Client: The target is citrate lyase acyl carrier protein from an unclassified Campylobacter; the sequence may be one domain of it.
Target sequence: MITTIASAGSLESGDVLISVSPANVGRKIELNSSVYKQFGEQILASVNEVLDEYDIKNVTIKIEDKGALDLVIRARLKTAIFRASLKDYDWESELC
The binder is a nanobody, and its starting design is the first parent. Both chains are numbered sequentially from their first residue.
Starting binder sequence: EVQLVESGGGLVQPGGSLRLSCAASGYTSSILVTGWYRQAPGKGREFVAAIFGDGSTDYADSVKGRFTISRDNSKNTVYLQMNSLRAEDTAVYYCAAVARLGGLKSYWGQGTQVTVSS

Predicted starting complex, target first:
Amino acid sequence: MITTIASAGSLESGDVLISVSPANVGRKIELNSSVYKQFGEQILASVNEVLDEYDIKNVTIKIEDKGALDLVIRARLKTAIFRASLKDYDWESELC
Amino acid sequence: EVQLVESGGGLVQPGGSLRLSCAASGYTSSILVTGWYRQAPGKGREFVAAIFGDGSTDYADSVKGRFTISRDNSKNTVYLQMNSLRAEDTAVYYCAAVARLGGLKSYWGQGTQVTVSS
């Protein structure tokens, strides 16, 4: 589950910066891409496929795409999810 | 249930190499991602590297080019090859995984100490 805010990637050419954060209801995907008109639907489909694989129903995702390939978008999204899923569980419970 | 056991930590000289192992057991087919975090004394936990189900990887900028994450599916083991080690790499290294078991669940190993010292 998404319990904190985390990001992955960069704003460099050919990369994508993806931020994930908790949401109360549903998936809120904000896509800012220089190729939005041409590839926006494909990018959103890829994002939803990853979320379906991870069974994530409630999340806010901010995507700032600078021309990233699909594989890069998926990898950055998965890294952001990984970072956001781990922070609260293990560290807080072990220290407290 | 997933269990993670790290091994391979130790004392090494600067410029040296170590290979960490993270052996997974239990419902390992449900694992979506395995990766490494580290925590240096007096610092917060930081992401090091991750390997995903499709074999793709990601690395923290501080370790790119020096560390390589890999997986042996026949042994349910994820490795972190650490080369060109520096004093600032000294930390407890934790294996972590996220699995799909009726929702996303996270698992941590107990940690293995890596010390880089002359």
């Amino acid at each position: 589950m998404i319990t904190t805010i985390a990001s992955a990637g960069s704003l460099e050419s050919g990369d994508v910066l993806i931020s994930v954060s908790p949401a109360n209801v549903g998936r809120k995907i904000e896509l800012n891409s220089s190729v939005y008109k041409q590839f926006g639907e494909q990018i959103l489909a890829s994002v939803n496929e990853v979320l379906d694989e991870y069974d994530i129903k409630n999340v806010t995702i901010k995507i700032e795409d600078k021309g990233a390939l699909d594989l890069v978008i998926r990898a950055r999204l998965k890294t952001a999810i990984f970072r956001a899923s781990l922070k609260d569980y293990d560290w807080e419970s072990e220290l407290c | 249930e997933v269990q993670l056991v790290e091994s391979g930590g130790g004392l090494v000289q600067p410029g040296g190499s170590l290979r960490l192992s993270c052996a997974a057991s239990g419902y390992t087919s449900s694992i979506l991602v395995t990766g490494w975090y580290r925590q240096a004394p007096g610092k917060g936990r930081e992401f090091v590297a991750a390997i995903f189900g499709d074999g793709s990887t990601d690395y923290a900028d501080s370790v790119k080019g020096r560390f390589t994450i890999s997986r042996d599916n026949s042994k349910n083991t994820v490795y972190l090859q650490m080369n060109s080690l520096r004093a600032e790499d000294t930390a407890v290294y934790y294996c972590a995984a996220v699995a799909r078991l009726g929702g996303l669940k996270s698992y941590w190993g107990q940690g293995t100490q890596v010390t880089v010292s002359s």
Nothing here has been measured: structures and outcomes alike are computed. I would like to ask, if you don't mind, whether p.Ser106Gly is bad news for the binding of the binder.

Consultant: No, it is predicted to be good news, and this candidate becomes the new parent. Residue 106 lies in CDR3, where the binder's Ser106 rests against the target's Leu86. Gly106 has no side chain to offer and keeps only marginal contact with Ser85 and Leu86 of the target. The contacts therefore don't explain the gain; they show only that the serine side chain isn't needed here.

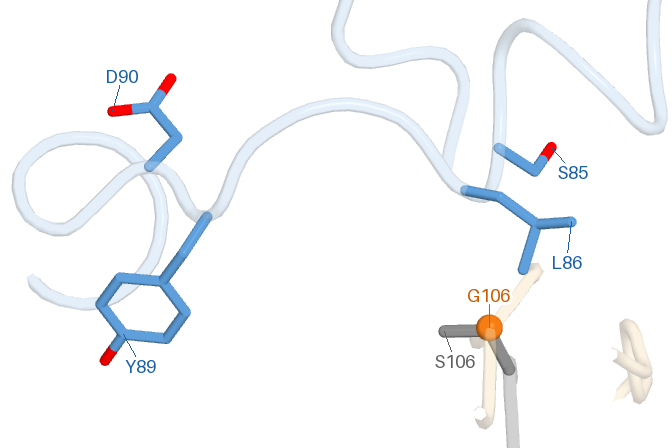
Close-up of p.Ser106Gly, with the old side chain in gray, the new residue in orange and target residues Ser85, Leu86, Tyr89 and Asp90 in blue. Throughout, dashed lines are the polar contacts of just the one model drawn; some don't hold up in repeat predictions, and the text doesn't count them.

Client: Is this binder a worse binder after p.Asp58Gly than the parent is?

Consultant: Yes, it is predicted to bind worse, so the parent stays. Residue 58 is in CDR2. In the parent, Asp58 forms a salt bridge with the target's Arg76 and a hydrogen bond to its Thr79. The model doesn't place the glycine variant reliably, so its new contacts can't be read. Still, glycine has neither a charge nor a side chain with which to replace those two interactions, and that probably accounts for the loss.

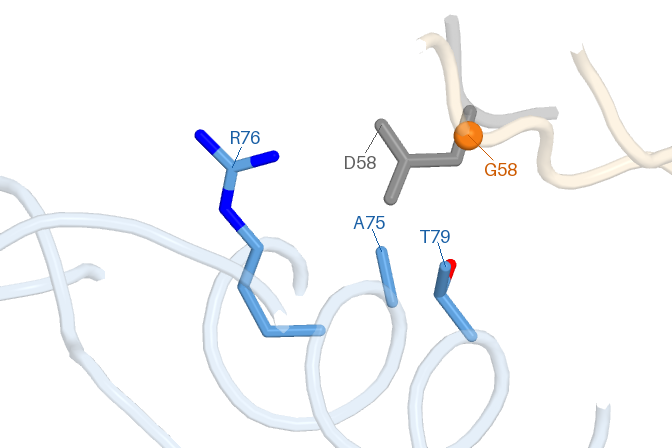
Close-up of p.Asp58Gly with target residues Ala75, Arg76 and Thr79.

Client: Could p.Val98Leu boost the avidity of the binder for the target?

Consultant: Yes, it likely boosts binding, according to the predictions, and the candidate is carried forward as the parent. Residue 98 is in CDR3. Val98 lies against Phe82, Ser85 and Leu86 of the target. Leu98 keeps all three contacts and adds one with the target's Ile81. Leucine is the larger hydrophobic side chain, so the likely reason is that it covers more of this greasy patch.

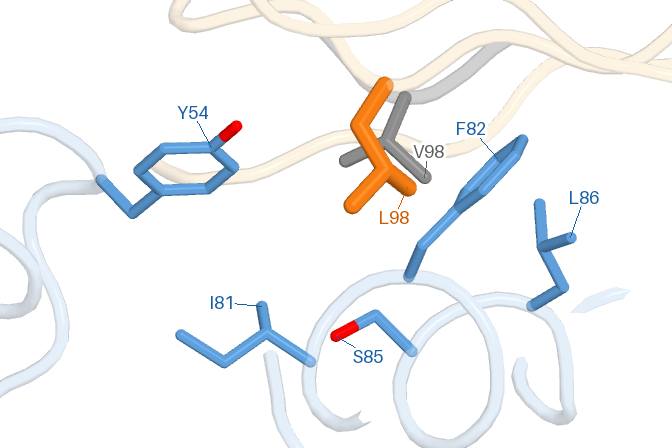
Close-up of p.Val98Leu with target residues Tyr54, Ile81, Phe82, Ser85 and Leu86.

Client: Does p.Leu104Trp bring about stronger binding than that of the parent?

Consultant: No, binding is predicted to weaken, and the parent is kept. Residue 104 is also in CDR3. Leu104 touches the target's Tyr54 and Ile56, and its backbone hydrogen-bonds with the backbone of the target's Met1. Trp104 sits against Met1 and Tyr54, and its side chain hydrogen-bonds to the backbone of Tyr54, but the contact with Ile56 and the backbone bond to Met1 are gone. Elsewhere, the binder's Leu98 loses Ile81 and Leu86, and its Arg100 loses a hydrogen bond to the backbone of Glu53. One new hydrogen bond doesn't seem to repay all that; tryptophan's bulk may be what disturbs the neighbours.

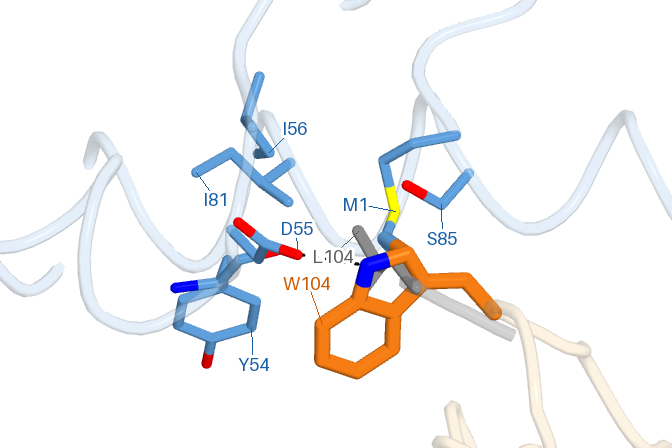
Close-up of p.Leu104Trp with target residues Met1, Tyr54, Asp55, Ile56, Ile81 and Ser85.

Client: Back at position 58, is it true, as my colleague thinks, that the p.Asp58Leu variant of the binder binds the target more poorly than the parent? I would value your opinion.

Consultant: Yes, your colleague is right as far as the predictions go, and the drop is large. The parent is unchanged. Asp58 pairs with the target's Arg76 and hydrogen-bonds to Thr79; Leu58 merely lies against Thr79. The binder's Phe47 and Phe52 both lose their own contacts with Thr79. A neutral, hydrophobic side chain can't form a salt bridge with Arg76, which is the probable weakness.

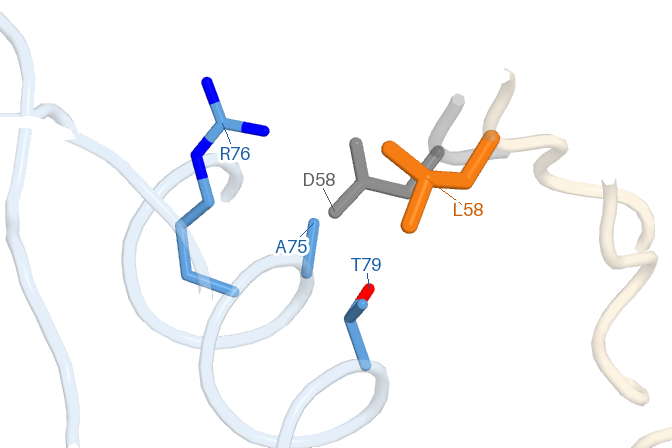
Close-up of p.Asp58Leu with target residues Ala75, Arg76 and Thr79.

Client: And p.Leu104Phe: is that bad news for the binding of the binder?

Consultant: Yes, very bad news by prediction, and the parent stays in place. Phe104 touches Met1, Tyr54 and Ile56 of the target, so the local hydrophobic contacts look well preserved. What disappears is the backbone hydrogen bond with Met1, along with contacts made by other CDR3 residues: Ala96 with Leu86, and Leu98 with Ile81 and Leu86. As with tryptophan, a bulkier aromatic ring may be upsetting its surroundings. Size alone doesn't settle the matter, though, because the larger tryptophan is predicted to do less harm.

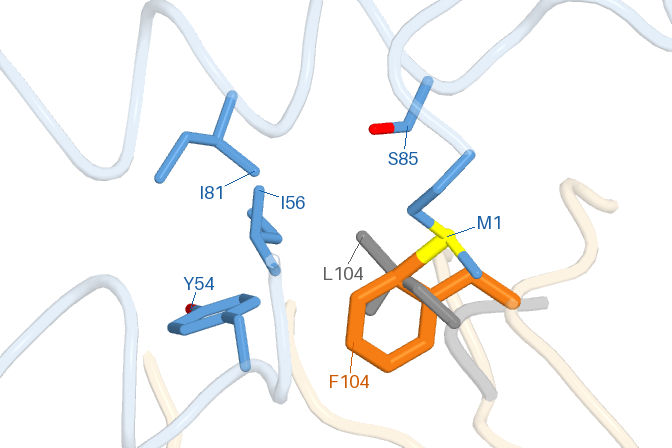
Close-up of p.Leu104Phe with target residues Met1, Tyr54, Ile56, Ile81 and Ser85.

Client: Position 98 is now leucine. Is the binder a worse binder after p.Leu98Gln than the parent is?

Consultant: Yes, it is predicted to bind far worse, and the parent is retained. Leu98 contacts Ile81, Phe82, Ser85 and Leu86 of the target. Gln98 still touches Phe82 and Leu86 and gains a hydrogen bond to Ser85, but it loses Ile81. The backbone bond between the binder's Leu104 and the target's Met1 goes too. The likely reason is polarity: glutamine's amide is poorly suited to a mostly hydrophobic patch, and one hydrogen bond doesn't make up for it.

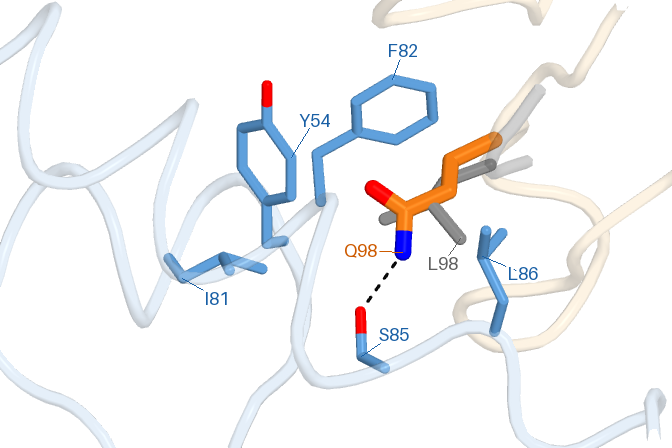
Close-up of p.Leu98Gln with target residues Tyr54, Ile81, Phe82, Ser85 and Leu86.

Client: Could p.Leu98Phe, which stays hydrophobic, boost the avidity of the binder for the target?

Consultant: No, it likely reduces binding, and the predicted fall is again large. The parent stands. Phe98 keeps Phe82, Ser85 and Leu86 of the target and reaches Met1, but gives up Ile81. Nearby, the binder's Ala96 loses Phe82, Arg100 loses its packing against Asp55, and Leu104 loses its backbone bond with Met1. Phenylalanine is hydrophobic enough, so the trouble is more plausibly its size and its flat ring, which seem harder to fit here than leucine.

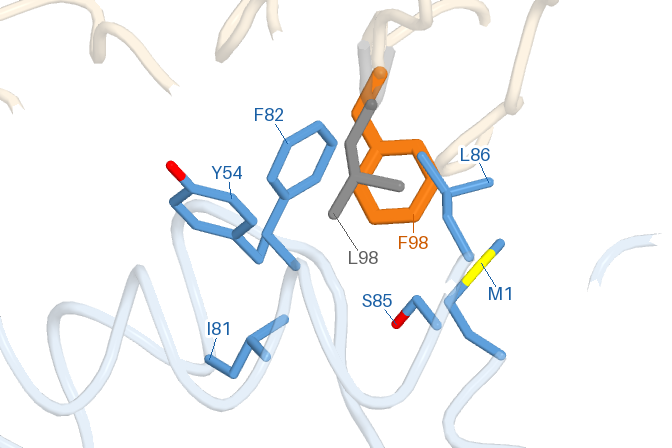
Close-up of p.Leu98Phe with target residues Met1, Tyr54, Ile81, Phe82, Ser85 and Leu86.

Client: Does p.Asp58Lys bring about stronger binding than that of the parent?

Consultant: No, binding is predicted to weaken greatly, and the parent remains. The model gives no trustworthy placement for this variant, so only the parent's contacts can be discussed: the salt bridge from Asp58 to the target's Arg76 and the hydrogen bond to Thr79. Lysine reverses the charge. Where Asp58 attracts Arg76, a positive side chain would be expected to repel it.

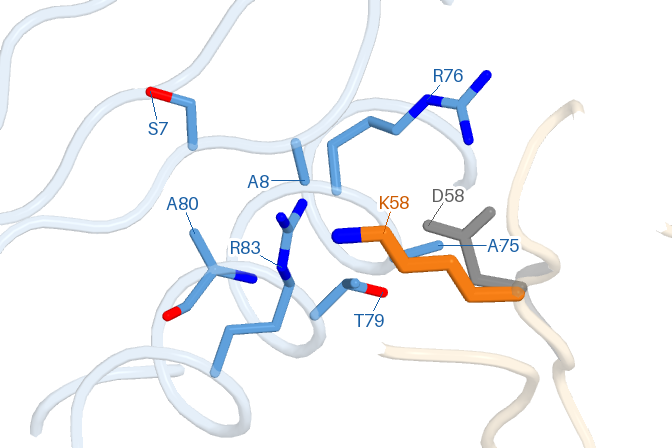
Close-up of p.Asp58Lys, the variant laid onto the earlier design's pose, with target residues including Ala75, Arg76, Thr79 and Arg83.

Client: Is it true, as my colleague thinks, that the p.Gly53Lys variant binds the target more poorly than the parent?

Consultant: No, it is predicted to bind more strongly, and it becomes the new parent. Residue 53 is in CDR2, between Phe52 and Asp54, which both contact the target. Gly53 itself has no lasting contact with the target, and neither does Lys53. The contacts therefore give no reason for the gain, and I would leave it unexplained.

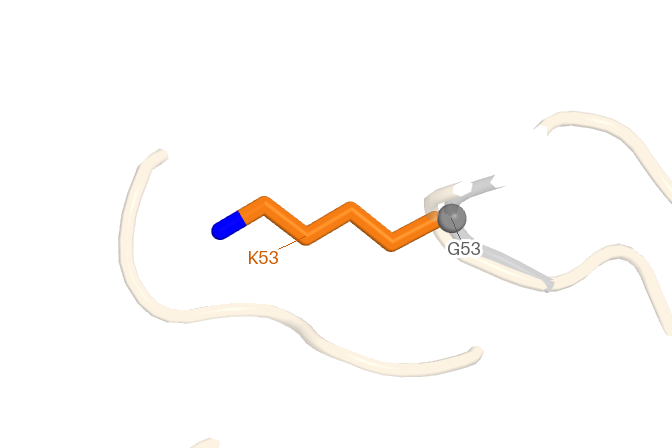
Close-up of p.Gly53Lys, with no target residue close enough to be drawn.

Client: Then p.Asp58Asn, a much milder change at that position. Is it bad news for the binding of the binder?

Consultant: Yes, it is predicted to be bad news, though not on the scale of leucine or lysine. The parent is kept. Asn58 hydrogen-bonds to both Arg76 and Thr79 of the target and also rests against Thr79, so it retains much of aspartate's local network. It is neutral, however, and the salt bridge with Arg76 is lost, which is probably what costs it. Two framework contacts go as well: Tyr37 with Arg83, and Trp108 with Trp91.

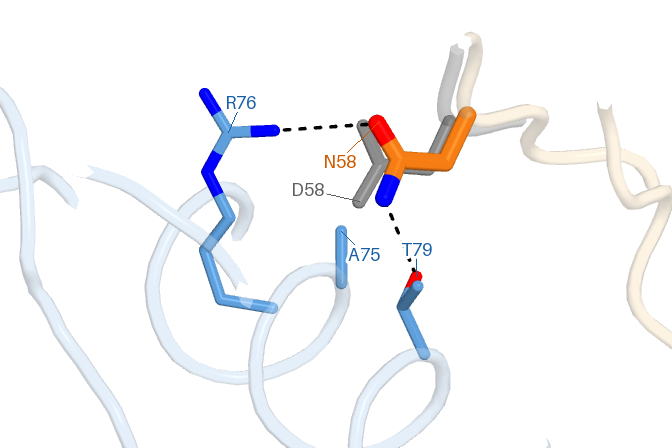
Close-up of p.Asp58Asn with target residues Ala75, Arg76 and Thr79.

Client: Is the binder a worse binder after p.Gly35Arg than the parent is?

Consultant: Yes, far worse by prediction, so the parent doesn't change. Residue 35 is in CDR1, where Gly35 only grazes the target's Phe82. Arg35 makes fuller contact with Phe82 and also meets Trp91, yet the whole binder is modelled in a different position on the target. A large, charged side chain in place of none probably can't be accommodated in the original arrangement. The added contacts are no sign of a better interface.

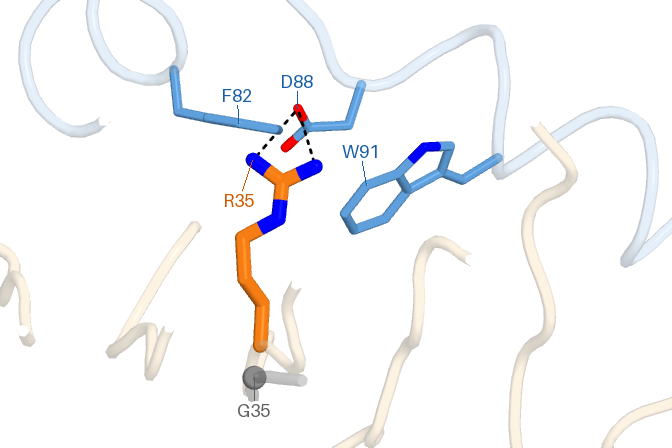
Close-up of p.Gly35Arg, the old binder laid onto the new pose, with target residues Phe82, Asp88 and Trp91.

Client: Could p.Arg100Asn boost the avidity of the binder for the target?

Consultant: No, binding likely stays level in the predictions, and the parent is kept. In CDR3, Arg100 forms a salt bridge with the target's Asp55, packs against it, and hydrogen-bonds to the backbone of Asp52 and Glu53. Asn100 has only a slight contact with Asp55. Losing so much for no predicted cost suggests that these polar interactions add little net benefit, though the contacts don't show why.

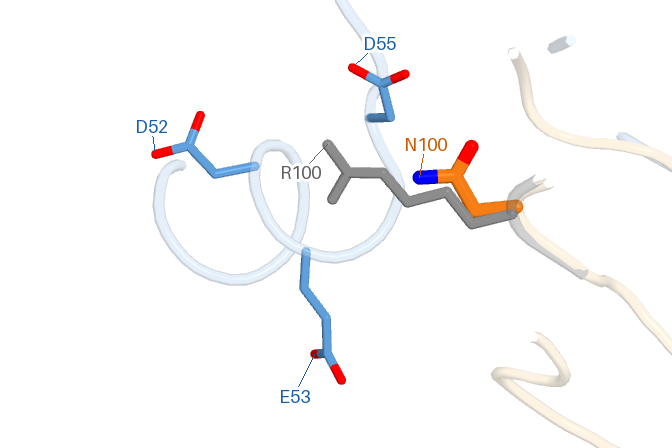
Close-up of p.Arg100Asn with target residues Asp52, Glu53 and Asp55.

Client: Does p.Phe52Pro bring about stronger binding than that of the parent?

Consultant: No, binding is predicted to weaken, and the parent stays. In CDR2, Phe52 lies against Ala75, Lys78 and Thr79 of the target; Pro52 keeps only Lys78. Among the binder's other residues, Val33 gains Tyr54 and Arg45 gains Tyr89, while Tyr37 loses Arg83, Leu98 loses Leu86 and Arg100 loses its bond to the backbone of Asp52. Proline is smaller than phenylalanine and has no aromatic ring, so the reduced local coverage is a reasonable explanation.

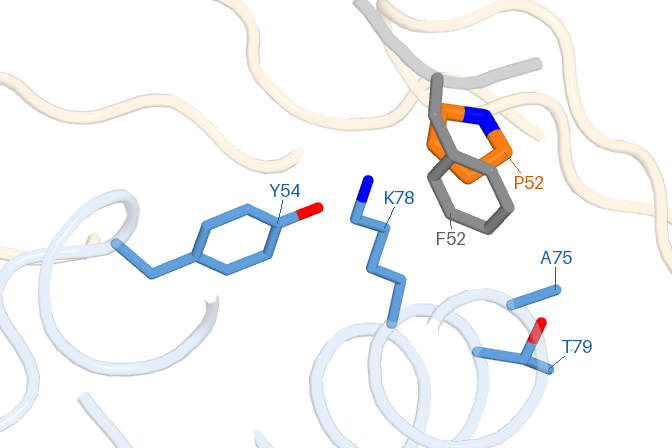
Close-up of p.Phe52Pro with target residues Tyr54, Ala75, Lys78 and Thr79.

Client: Is it true, as my colleague thinks, that the p.Val33Met variant binds the target more poorly than the parent?

Consultant: Yes, your colleague is right by prediction, and the loss is large. The parent holds. In CDR1, Val33 touches the target's Phe82. Met33 keeps that contact and adds Tyr54, but the binder's Phe47 loses Phe82, Leu98 loses Leu86 and Arg100 loses the backbone of Asp52. The longer methionine may be crowding its neighbours.

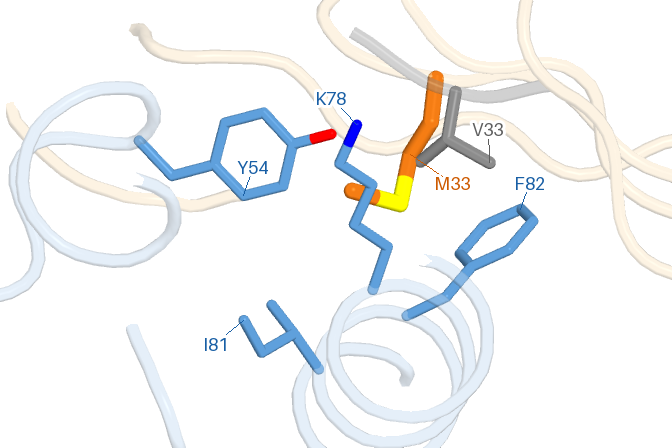
Close-up of p.Val33Met with target residues Tyr54, Lys78, Ile81 and Phe82.

Client: And p.Ala50Val: is this small change bad news for the binding of the binder?

Consultant: Yes, it is predicted to be very bad news, and the parent is kept. Residue 50 is in CDR2, and both Ala50 and Val50 rest against the target's Phe82. The only listed loss is the contact between the binder's Tyr37 and the target's Arg83, which hardly accounts for so large a drop. Valine is bulkier than alanine, so a lack of room is possible, but the contacts don't prove it.

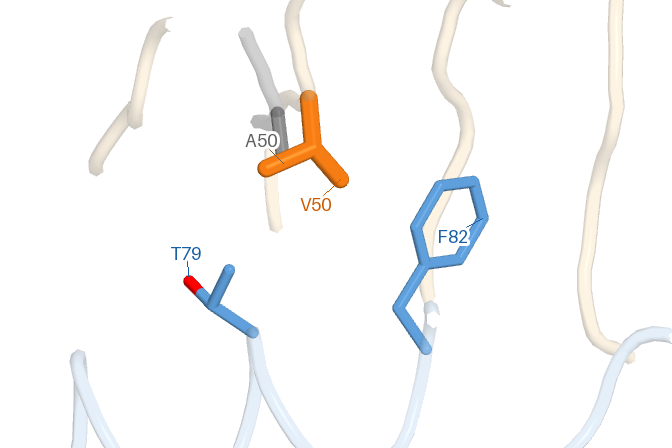
Close-up of p.Ala50Val with target residues Thr79 and Phe82.

Client: Which design ends up as the best, and what does it carry?

Consultant: The last parent, which carries p.Ser106Gly + p.Val98Leu + p.Gly53Lys. It is predicted to bind far better than the starting design.
Final binder sequence: EVQLVESGGGLVQPGGSLRLSCAASGYTSSILVTGWYRQAPGKGREFVAAIFKDGSTDYADSVKGRFTISRDNSKNTVYLQMNSLRAEDTAVYYCAALARLGGLKGYWGQGTQVTVSS

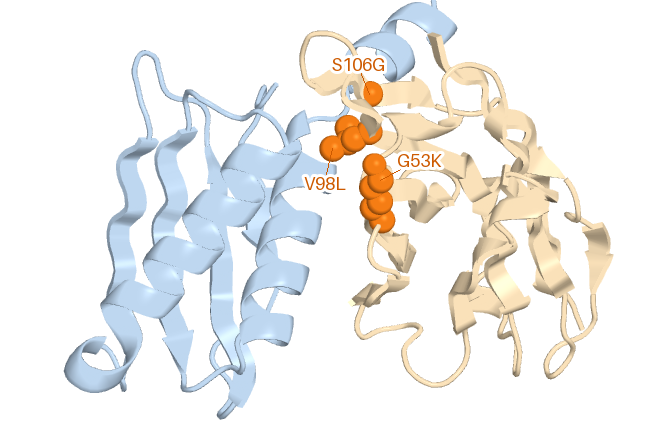
The whole final complex, with the target in pale blue, the binder in pale orange and the side chains that differ from the start as orange spheres.

Client: What, then, does this target want from a binder?

Consultant: The predictions favor a hydrophobic centre with one well-placed negative charge beside it. The target's Phe82 is the hub, met by Val33, Tyr37, Phe47, Ala50, Ala96 and Leu98 of the binder. At position 98 they favor leucine: valine covers less, glutamine is too polar, and phenylalanine fits poorly despite being hydrophobic. At 104 leucine is again preferred, and both larger aromatics lose. Phenylalanine at 52 is favored over proline.

Position 58 calls for aspartate, facing the target's Arg76 and Thr79. Glycine, leucine, lysine and asparagine are all predicted to be worse, and asparagine suggests that hydrogen bonds without the negative charge aren't enough.

Small residues are favored at 33, 35 and 50, where the one larger replacement tried at each is predicted to be far worse. Glycine at 106 and lysine at 53 are both favored, for reasons the contacts don't reveal. Arginine at 100 looks dispensable, since asparagine does about as well.

What to avoid, then, is added bulk near Phe82, polar groups in the hydrophobic patch and positive charge facing Arg76. Nor should contacts simply be counted: several losing candidates gain a contact at the changed residue while losing others around it.